Variants of a minibinder against pyridoxamine 5'-phosphate oxidase

The target is pyridoxamine 5'-phosphate oxidase from Halobacteria.

Target sequence: MVTMQLEADEIDEILRTAGSGVLSLCDGTETYAVPESFGYDGDALYFQLVHDDDSEKMAFIETTGTATVTVYSESPAESVVVRGSIEPVPDADHAIAMNAIAENAAIPTLNVSPTAALDDLTIDLYQLRPESVSGRAFGDRHEATEGDSLPLDDGQAFP

Starting binder sequence: PSREELARLFRLDRNVLARFARDKELYRKNREAIRKWARKQAHGFGWSEEQQDAFVAFADEQLQ

Backbone model:
């Protein structure tokens, strides 16, 4: 049983290939954490944030000073935590963000029925430049097999 | 998908695409990235490859 620190190259590879993670926000009293797809180009994480007019998520983005993105895998047992400010992608950088999202994000999830929810939704592009990054790998479980990655879906419950 | 369904997905993307809609030179320079992104949007919406192709073509029509 050993917890190991991931090296920078390993962290970079995880961020380039994971495609989604938990975006954690706060308002000073409450935390708000949701799974989000992202692209990563080595400089920033790029999010397309789907929301409605009354989105608590978007309100929490306005109150959060430092957001956290957690990427977690069970097989292999690894995690990466990225911290930084989340902010709108400037208009001039939209093509960069779109390319990063298209190249390595998990399939963007439109989290609602195609017909009923679409009229209420908007997409905006946000970025998070890492201010700190840490990664951990957990020690081998005897005889554990590799290969069972958990895709992002409803099976990953928030309490 | 009908043109109404294509238009609804395109409207979902309106904020992302607004600058390209306003600036045809910027659209032209980034057309490949926009098409790839649009296909991924349609894929995430659950559309088949044929429907994805239709959305990419629709987005091109709207932005050029």

All structures and binding effects here are computed estimates that only experiments could confirm.

Computationally, the binder carrying Gly44→Ser binds comparably to the starting design, our first baseline. This helix 2 glycine only grazes the target's loop residues Ile107, Pro108 and Leu110. Serine rests against Pro108, but binder His43 loses contact with target Ile107, perhaps an even trade. Glycine stays.

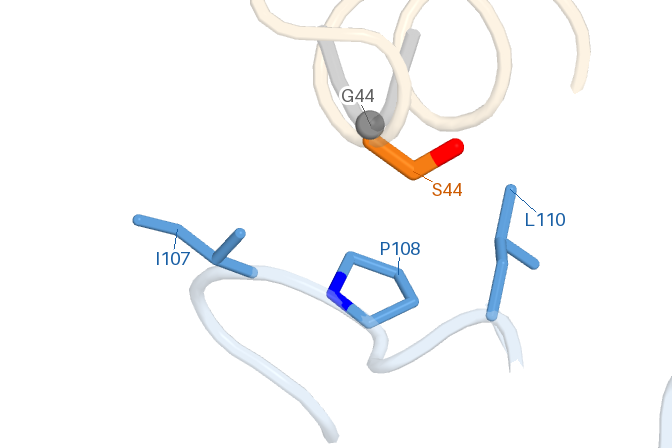
Gly44→Ser beside target Ile107, Pro108 and Leu110, with the old residue gray, the new side chain orange and target residues blue. The close-ups each come from a single predicted structure, whose polar contacts are dashed; a bond that most other predictions lack is treated as absent in the text.

With Ile34→Thr applied in round 2, predicted binding is sharply reduced. Isoleucine in helix 2 lies against Met98 on a target helix, and the variant cannot be placed reliably. Smaller, more polar threonine is probably a poor partner for methionine.

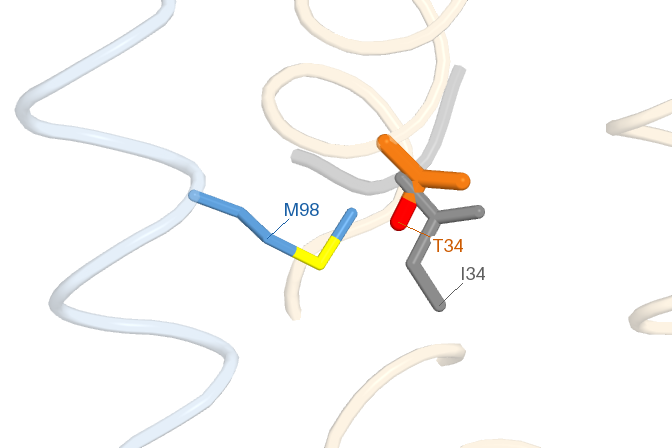
Ile34→Thr beside target Met98.

Round 3 is Phe20→Met, and its computed effect is strongly unfavorable. The helix 1 phenylalanine covers target His94, Ala95 and Met98, whereas methionine yields no dependable pose. Hydrophobicity alone seems insufficient to replace the flat, rigid ring.

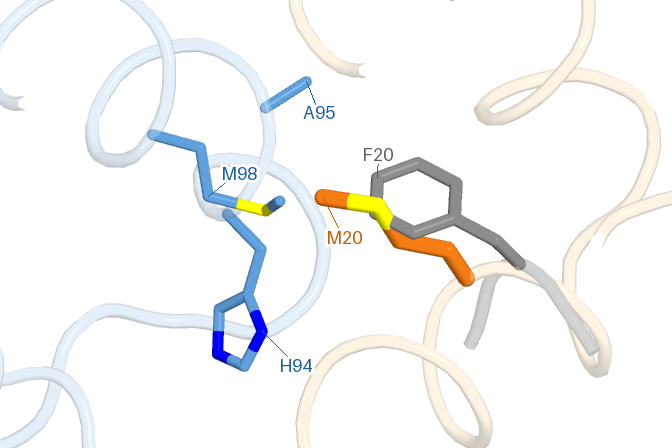
Phe20→Met beside target His94, Ala95 and Met98.

Should the binder carry Arg19→Lys, as in round 4, its predicted affinity holds steady. Arginine in helix 1 leans on the target's loop residue Asp91. Lysine keeps that contact, forms a salt bridge there and reaches target His94, yet the additions bring no clear benefit. Arginine stays.

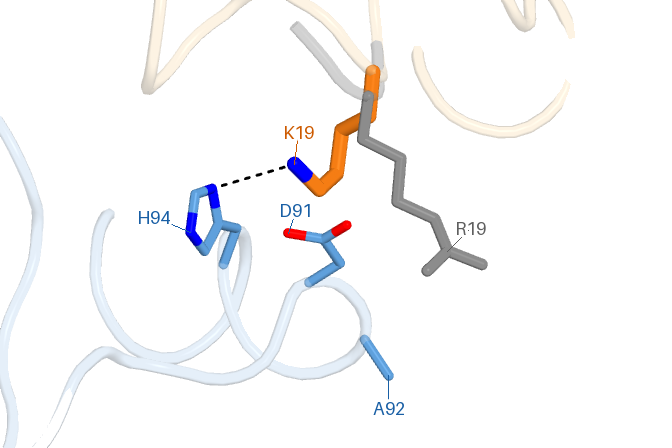
Arg19→Lys beside target Asp91, Ala92 and His94.

The Leu17→Asn variant of round 5 is expected to bind far more weakly than the baseline. Leucine only brushes target Met98, so its contacts hardly explain why the variant has no convincing placement. It may instead support the binder's own hydrophobic core, a job ill suited to asparagine.

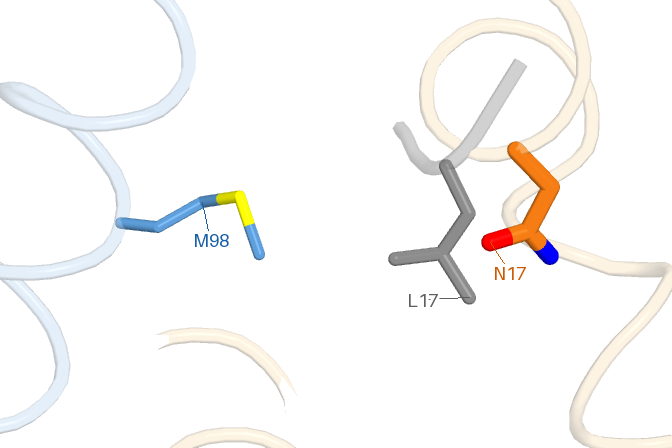
Leu17→Asn laid onto the earlier design's pose, beside target Met98.

With Leu12→Trp in round 6, modelled binding comes out much weaker. Leucine in helix 1 nestles among target Leu110, Leu121, Thr122 and Ile123, and its backbone hydrogen-bonds to that of Ile123, on a strand. The variant's pose is uncertain, but the indole is plausibly too bulky for this space.

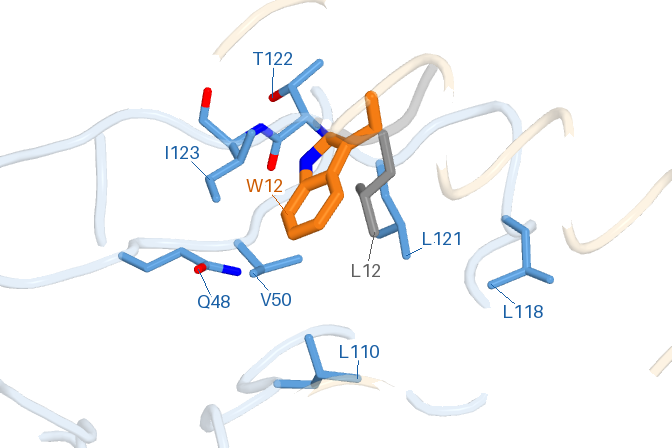
Leu12→Trp among target Leu110, Leu121, Thr122 and Ile123.

In round 7, the binder carrying Val16→Ile is computed to bind better than the baseline, and replaces it. Both helix 1 side chains touch target Met98, Ile123 and Leu125, and the extra carbon probably fills this hydrophobic patch more completely. Binder Trp37 also gains a hydrogen bond to target Gln48. The improvement comes despite position 16 losing its backbone hydrogen bond to target His94, and binder Leu12 losing its contact with target Thr122 and its backbone bond to Ile123.

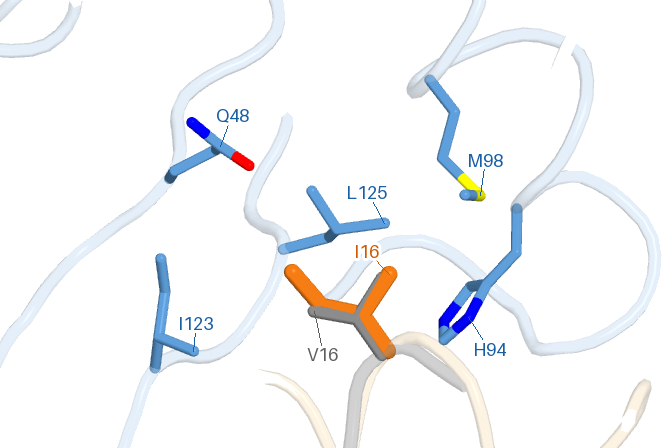
Val16→Ile among target Gln48, His94, Met98, Ile123 and Leu125.

With Asp13→Tyr applied in round 8, predicted binding is greatly enhanced. Aspartate in helix 1 scarcely reaches target Ile123, while tyrosine lies against it, and a ring likely suits that nonpolar surface better than a short, charged side chain. Binder Ile16 and Trp37 add contacts with target Gln48 and Ile101, respectively, and the salt bridge to target Asp119 passes from binder Arg11 to Arg8. Tyr13 joins Ile16 in the baseline.

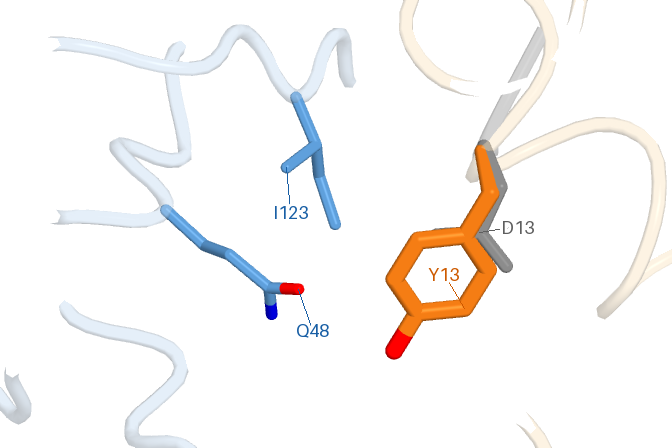
Asp13→Tyr beside target Gln48 and Ile123.

Round 9 is Phe10→Tyr/Ala33→Ile, and its computed effect is favorable. Position 10 has no persistent target contact with either ring. In helix 2, Ala33 touches target Asn99, and isoleucine also reaches Met98. Binder Lys36 gains a hydrogen bond to target Asn99, and binder Arg11 recovers its salt bridge. Better coverage of the methionine is a plausible cause, although the pair does not separate the contributions. Both changes are carried forward.

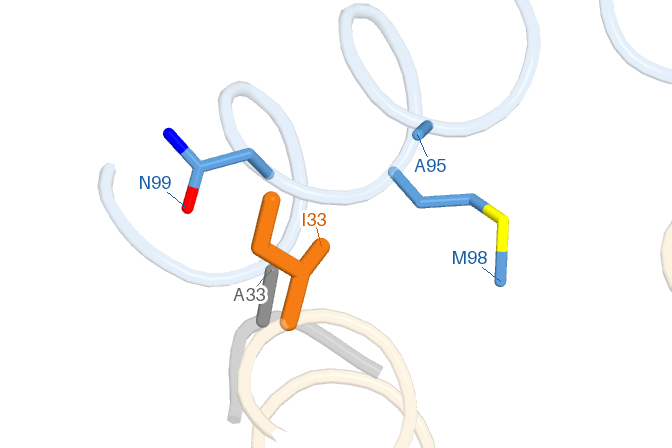
Ala33→Ile beside target Ala95, Met98 and Asn99.

Should the binder carry Ala38→Leu/His43→Arg, as in round 10, its expected affinity stays about level. Both positions lie in helix 2. Residue 38 makes no lasting target contact either way, while arginine reaches target Ile107, which histidine does not in this baseline. Other contacts come and go, apparently balancing out, and neither change is kept.

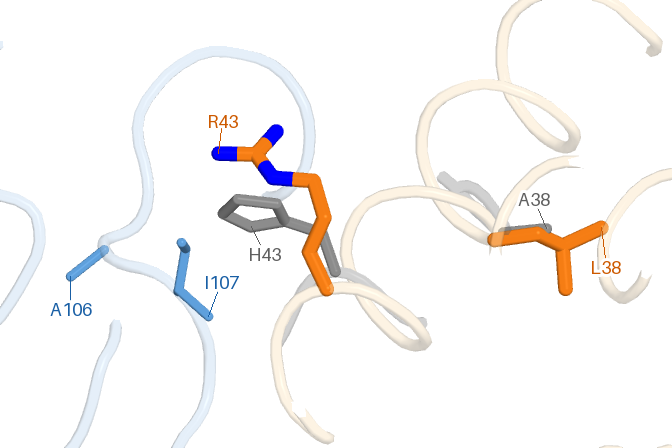
Ala38→Leu/His43→Arg with target Ala106 and Ile107.

The Tyr13→Lys/Lys40→Tyr variant of round 11 is predicted to bind far more weakly. Lys13 still touches target Ile123. In helix 2, Lys40 lies along target Ala102 and Pro108 and hydrogen-bonds to the Ala105 backbone; tyrosine spreads over target Ile101, Ala102, Ala105 and Ile107 and bonds to the Ala106 backbone instead. Meanwhile, binder Arg14 and Arg19 lose hydrogen bonds to target Thr122 and Asp91. Broader local contact may come at the expense of helix 1, though either change could be responsible.

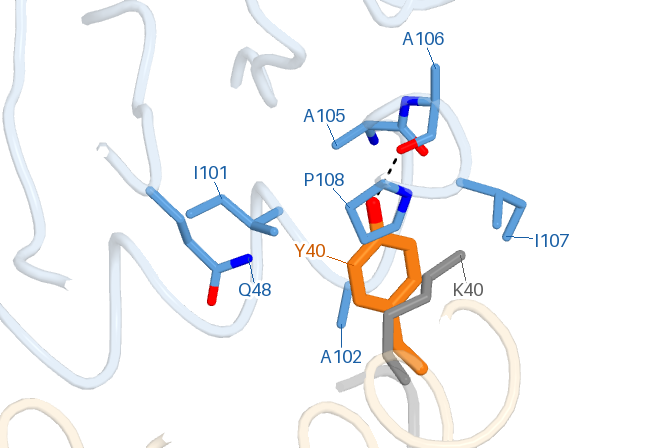
Lys40→Tyr among target Ile101, Ala102, Ala105, Ala106, Ile107 and Pro108.

With Asn30→Phe in round 12, modelled binding comes out much weaker. The helix 2 asparagine sits against Ala95 on the target helix, and no trustworthy pose emerges with phenylalanine. The surfaces may approach too closely here to admit a ring.

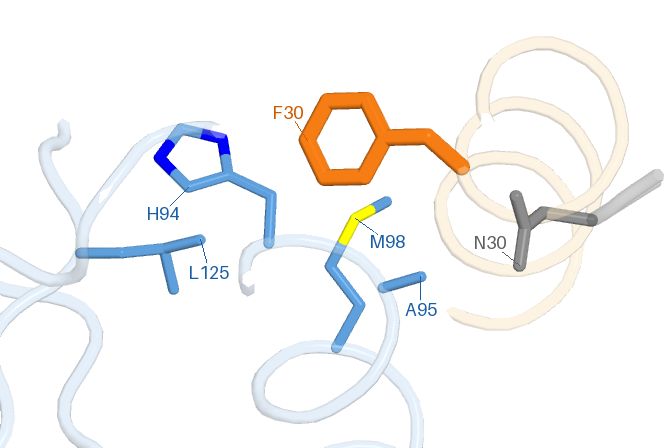
Asn30→Phe laid onto the earlier design's pose, beside target His94, Ala95, Met98 and Leu125.

Computationally, the round 13 binder carrying Leu12→Ile/Ile34→Leu binds less well than the baseline. Position 34 keeps its contact with target Met98. Position 12 still touches target Ile123 but trades Leu121 for Leu118 and loses the backbone hydrogen bond to Ile123, which is present again in this baseline. Branching near the backbone might disturb that bond, though neither change is tested alone.

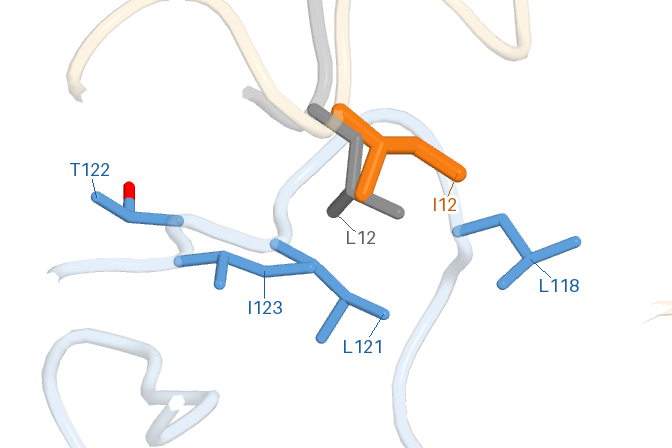
Leu12→Ile among target Leu118, Leu121, Thr122 and Ile123.

With Lys36→Arg/Trp37→Val applied to helix 2 in round 14, predicted binding is greatly reduced. Arginine preserves the salt bridge to target Glu103 but gives up lysine's hydrogen bond to Asn99 and contact with Ala102. Valine keeps target Met98 and adds Ala102, but cannot supply tryptophan's hydrogen bond to Gln48. The lost bonds and the missing indole bulk could each contribute.

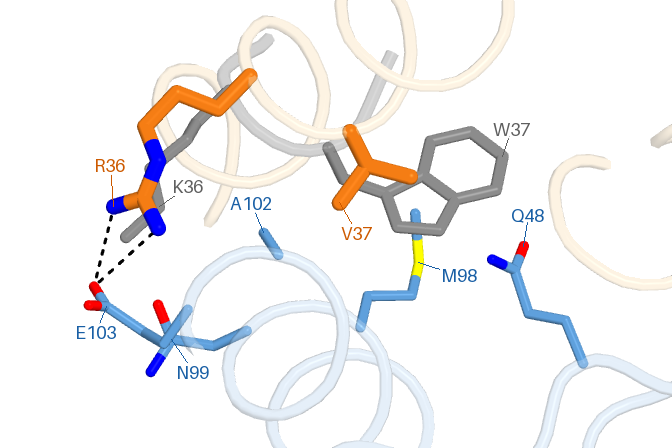
Lys36→Arg/Trp37→Val beside target Gln48, Met98, Asn99, Ala102 and Glu103.

Round 15 is Arg19→Ser, and its computed effect is neutral. Arginine here touches target Asp91 and hydrogen-bonds to its backbone, whereas serine only skims Asp91 and His94. Together with the lysine variant, this suggests that those contacts contribute little. The baseline stands.

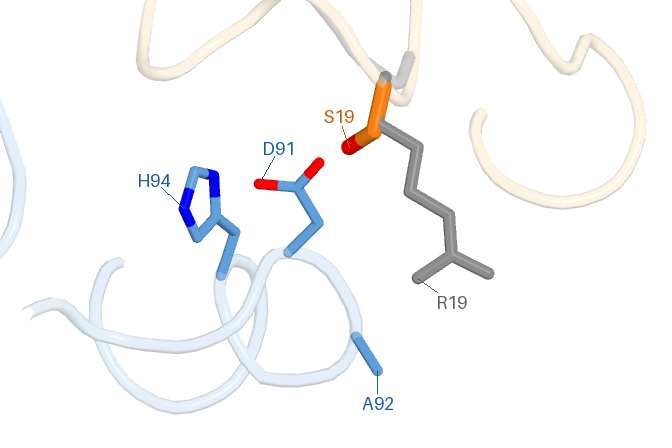
Arg19→Ser beside target Asp91, Ala92 and His94.

The Phe20→Asn variant of round 16 is expected to bind more weakly. Asparagine leaves target His94 and Ala95 and hardly reaches Met98. Binder Arg19 gains a salt bridge to target Asp91 and a hydrogen bond to His94, but the ring again seems preferable. Those new bonds might explain why asparagine costs less than methionine, although the baselines differ.

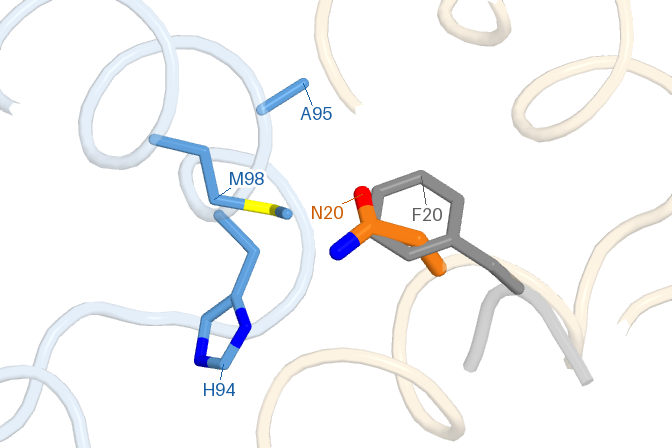
Phe20→Asn beside target His94, Ala95 and Met98.

With Tyr13→Asp in round 17, modelled binding comes out weaker. Contact with target Ile123 nearly vanishes, and binder Ile16 and Ile34 slip off target Gln48 and Met98, respectively. This agrees with round 8 and suggests that the ring helps seat other parts of the interface.

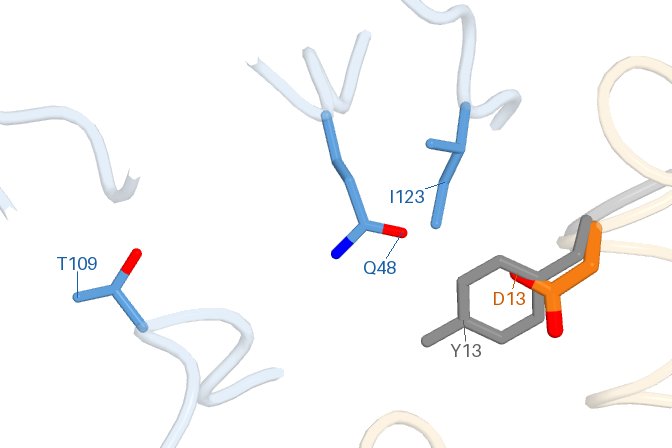
Tyr13→Asp beside target Gln48, Thr109 and Ile123.

In round 18, the binder carrying Ile33→Ser is computed to bind less well than the baseline. Serine keeps contact with target Asn99 and hydrogen-bonds to it, but loses Met98, and binder Lys36 loses its own bond to that asparagine. Nonpolar coverage appears more valuable here than the new bond, supporting a role for Ile33 in round 9.

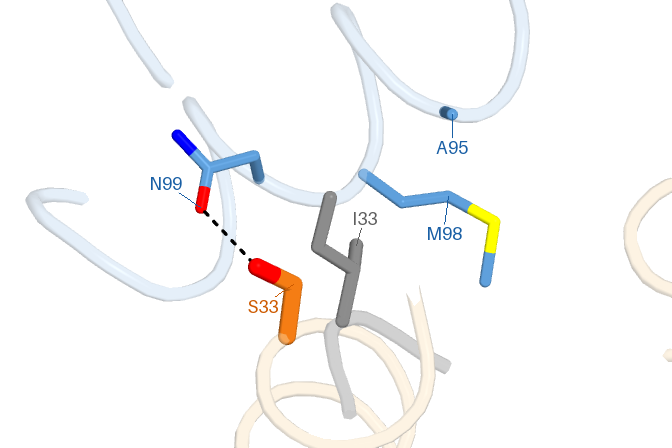
Ile33→Ser beside target Ala95, Met98 and Asn99.

The best design overall is the round 9 baseline, carrying Phe10→Tyr/Asp13→Tyr/Val16→Ile/Ala33→Ile. It is predicted to bind far better than the start, with a confidently modelled interface.

Final binder sequence: PSREELARLYRLYRNILARFARDKELYRKNREIIRKWARKQAHGFGWSEEQQDAFVAFADEQLQ

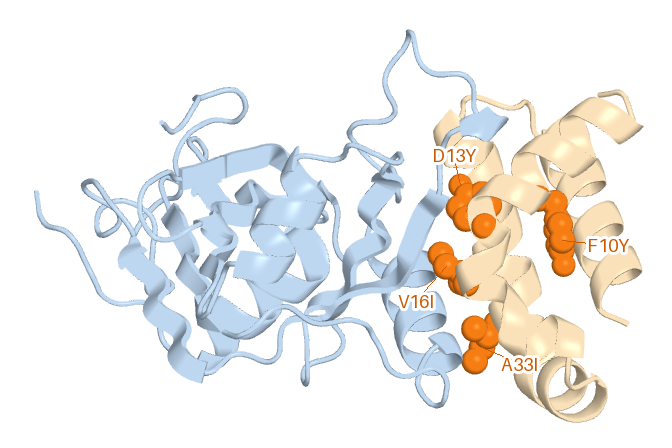
The final complex, with the target pale blue, the binder pale orange and side chains that differ from the start as orange spheres.

The predictions favor a binder that covers the target's Met98 and Ile123 with well-fitted, largely nonpolar side chains. On binder helix 1, that means leucine at 12, tyrosine at 13, isoleucine at 16 and phenylalanine at 20, with leucine retained at 17. On helix 2, it means isoleucines at 33 and 34 and a compact asparagine at 30. They also favor keeping binder Lys36, Trp37 and Lys40, which make polar contacts with target Asn99 and Glu103, Gln48, and the Ala105 backbone, respectively, though that evidence comes from paired changes.

Binder positions 19, 38, 43 and 44 tolerate the substitutions tried, with no predicted gain. The changes to avoid are bulky rings at 12 or 30, small polar residues at 17, 33 or 34, and loss of the aromatic ring at 13 or 20.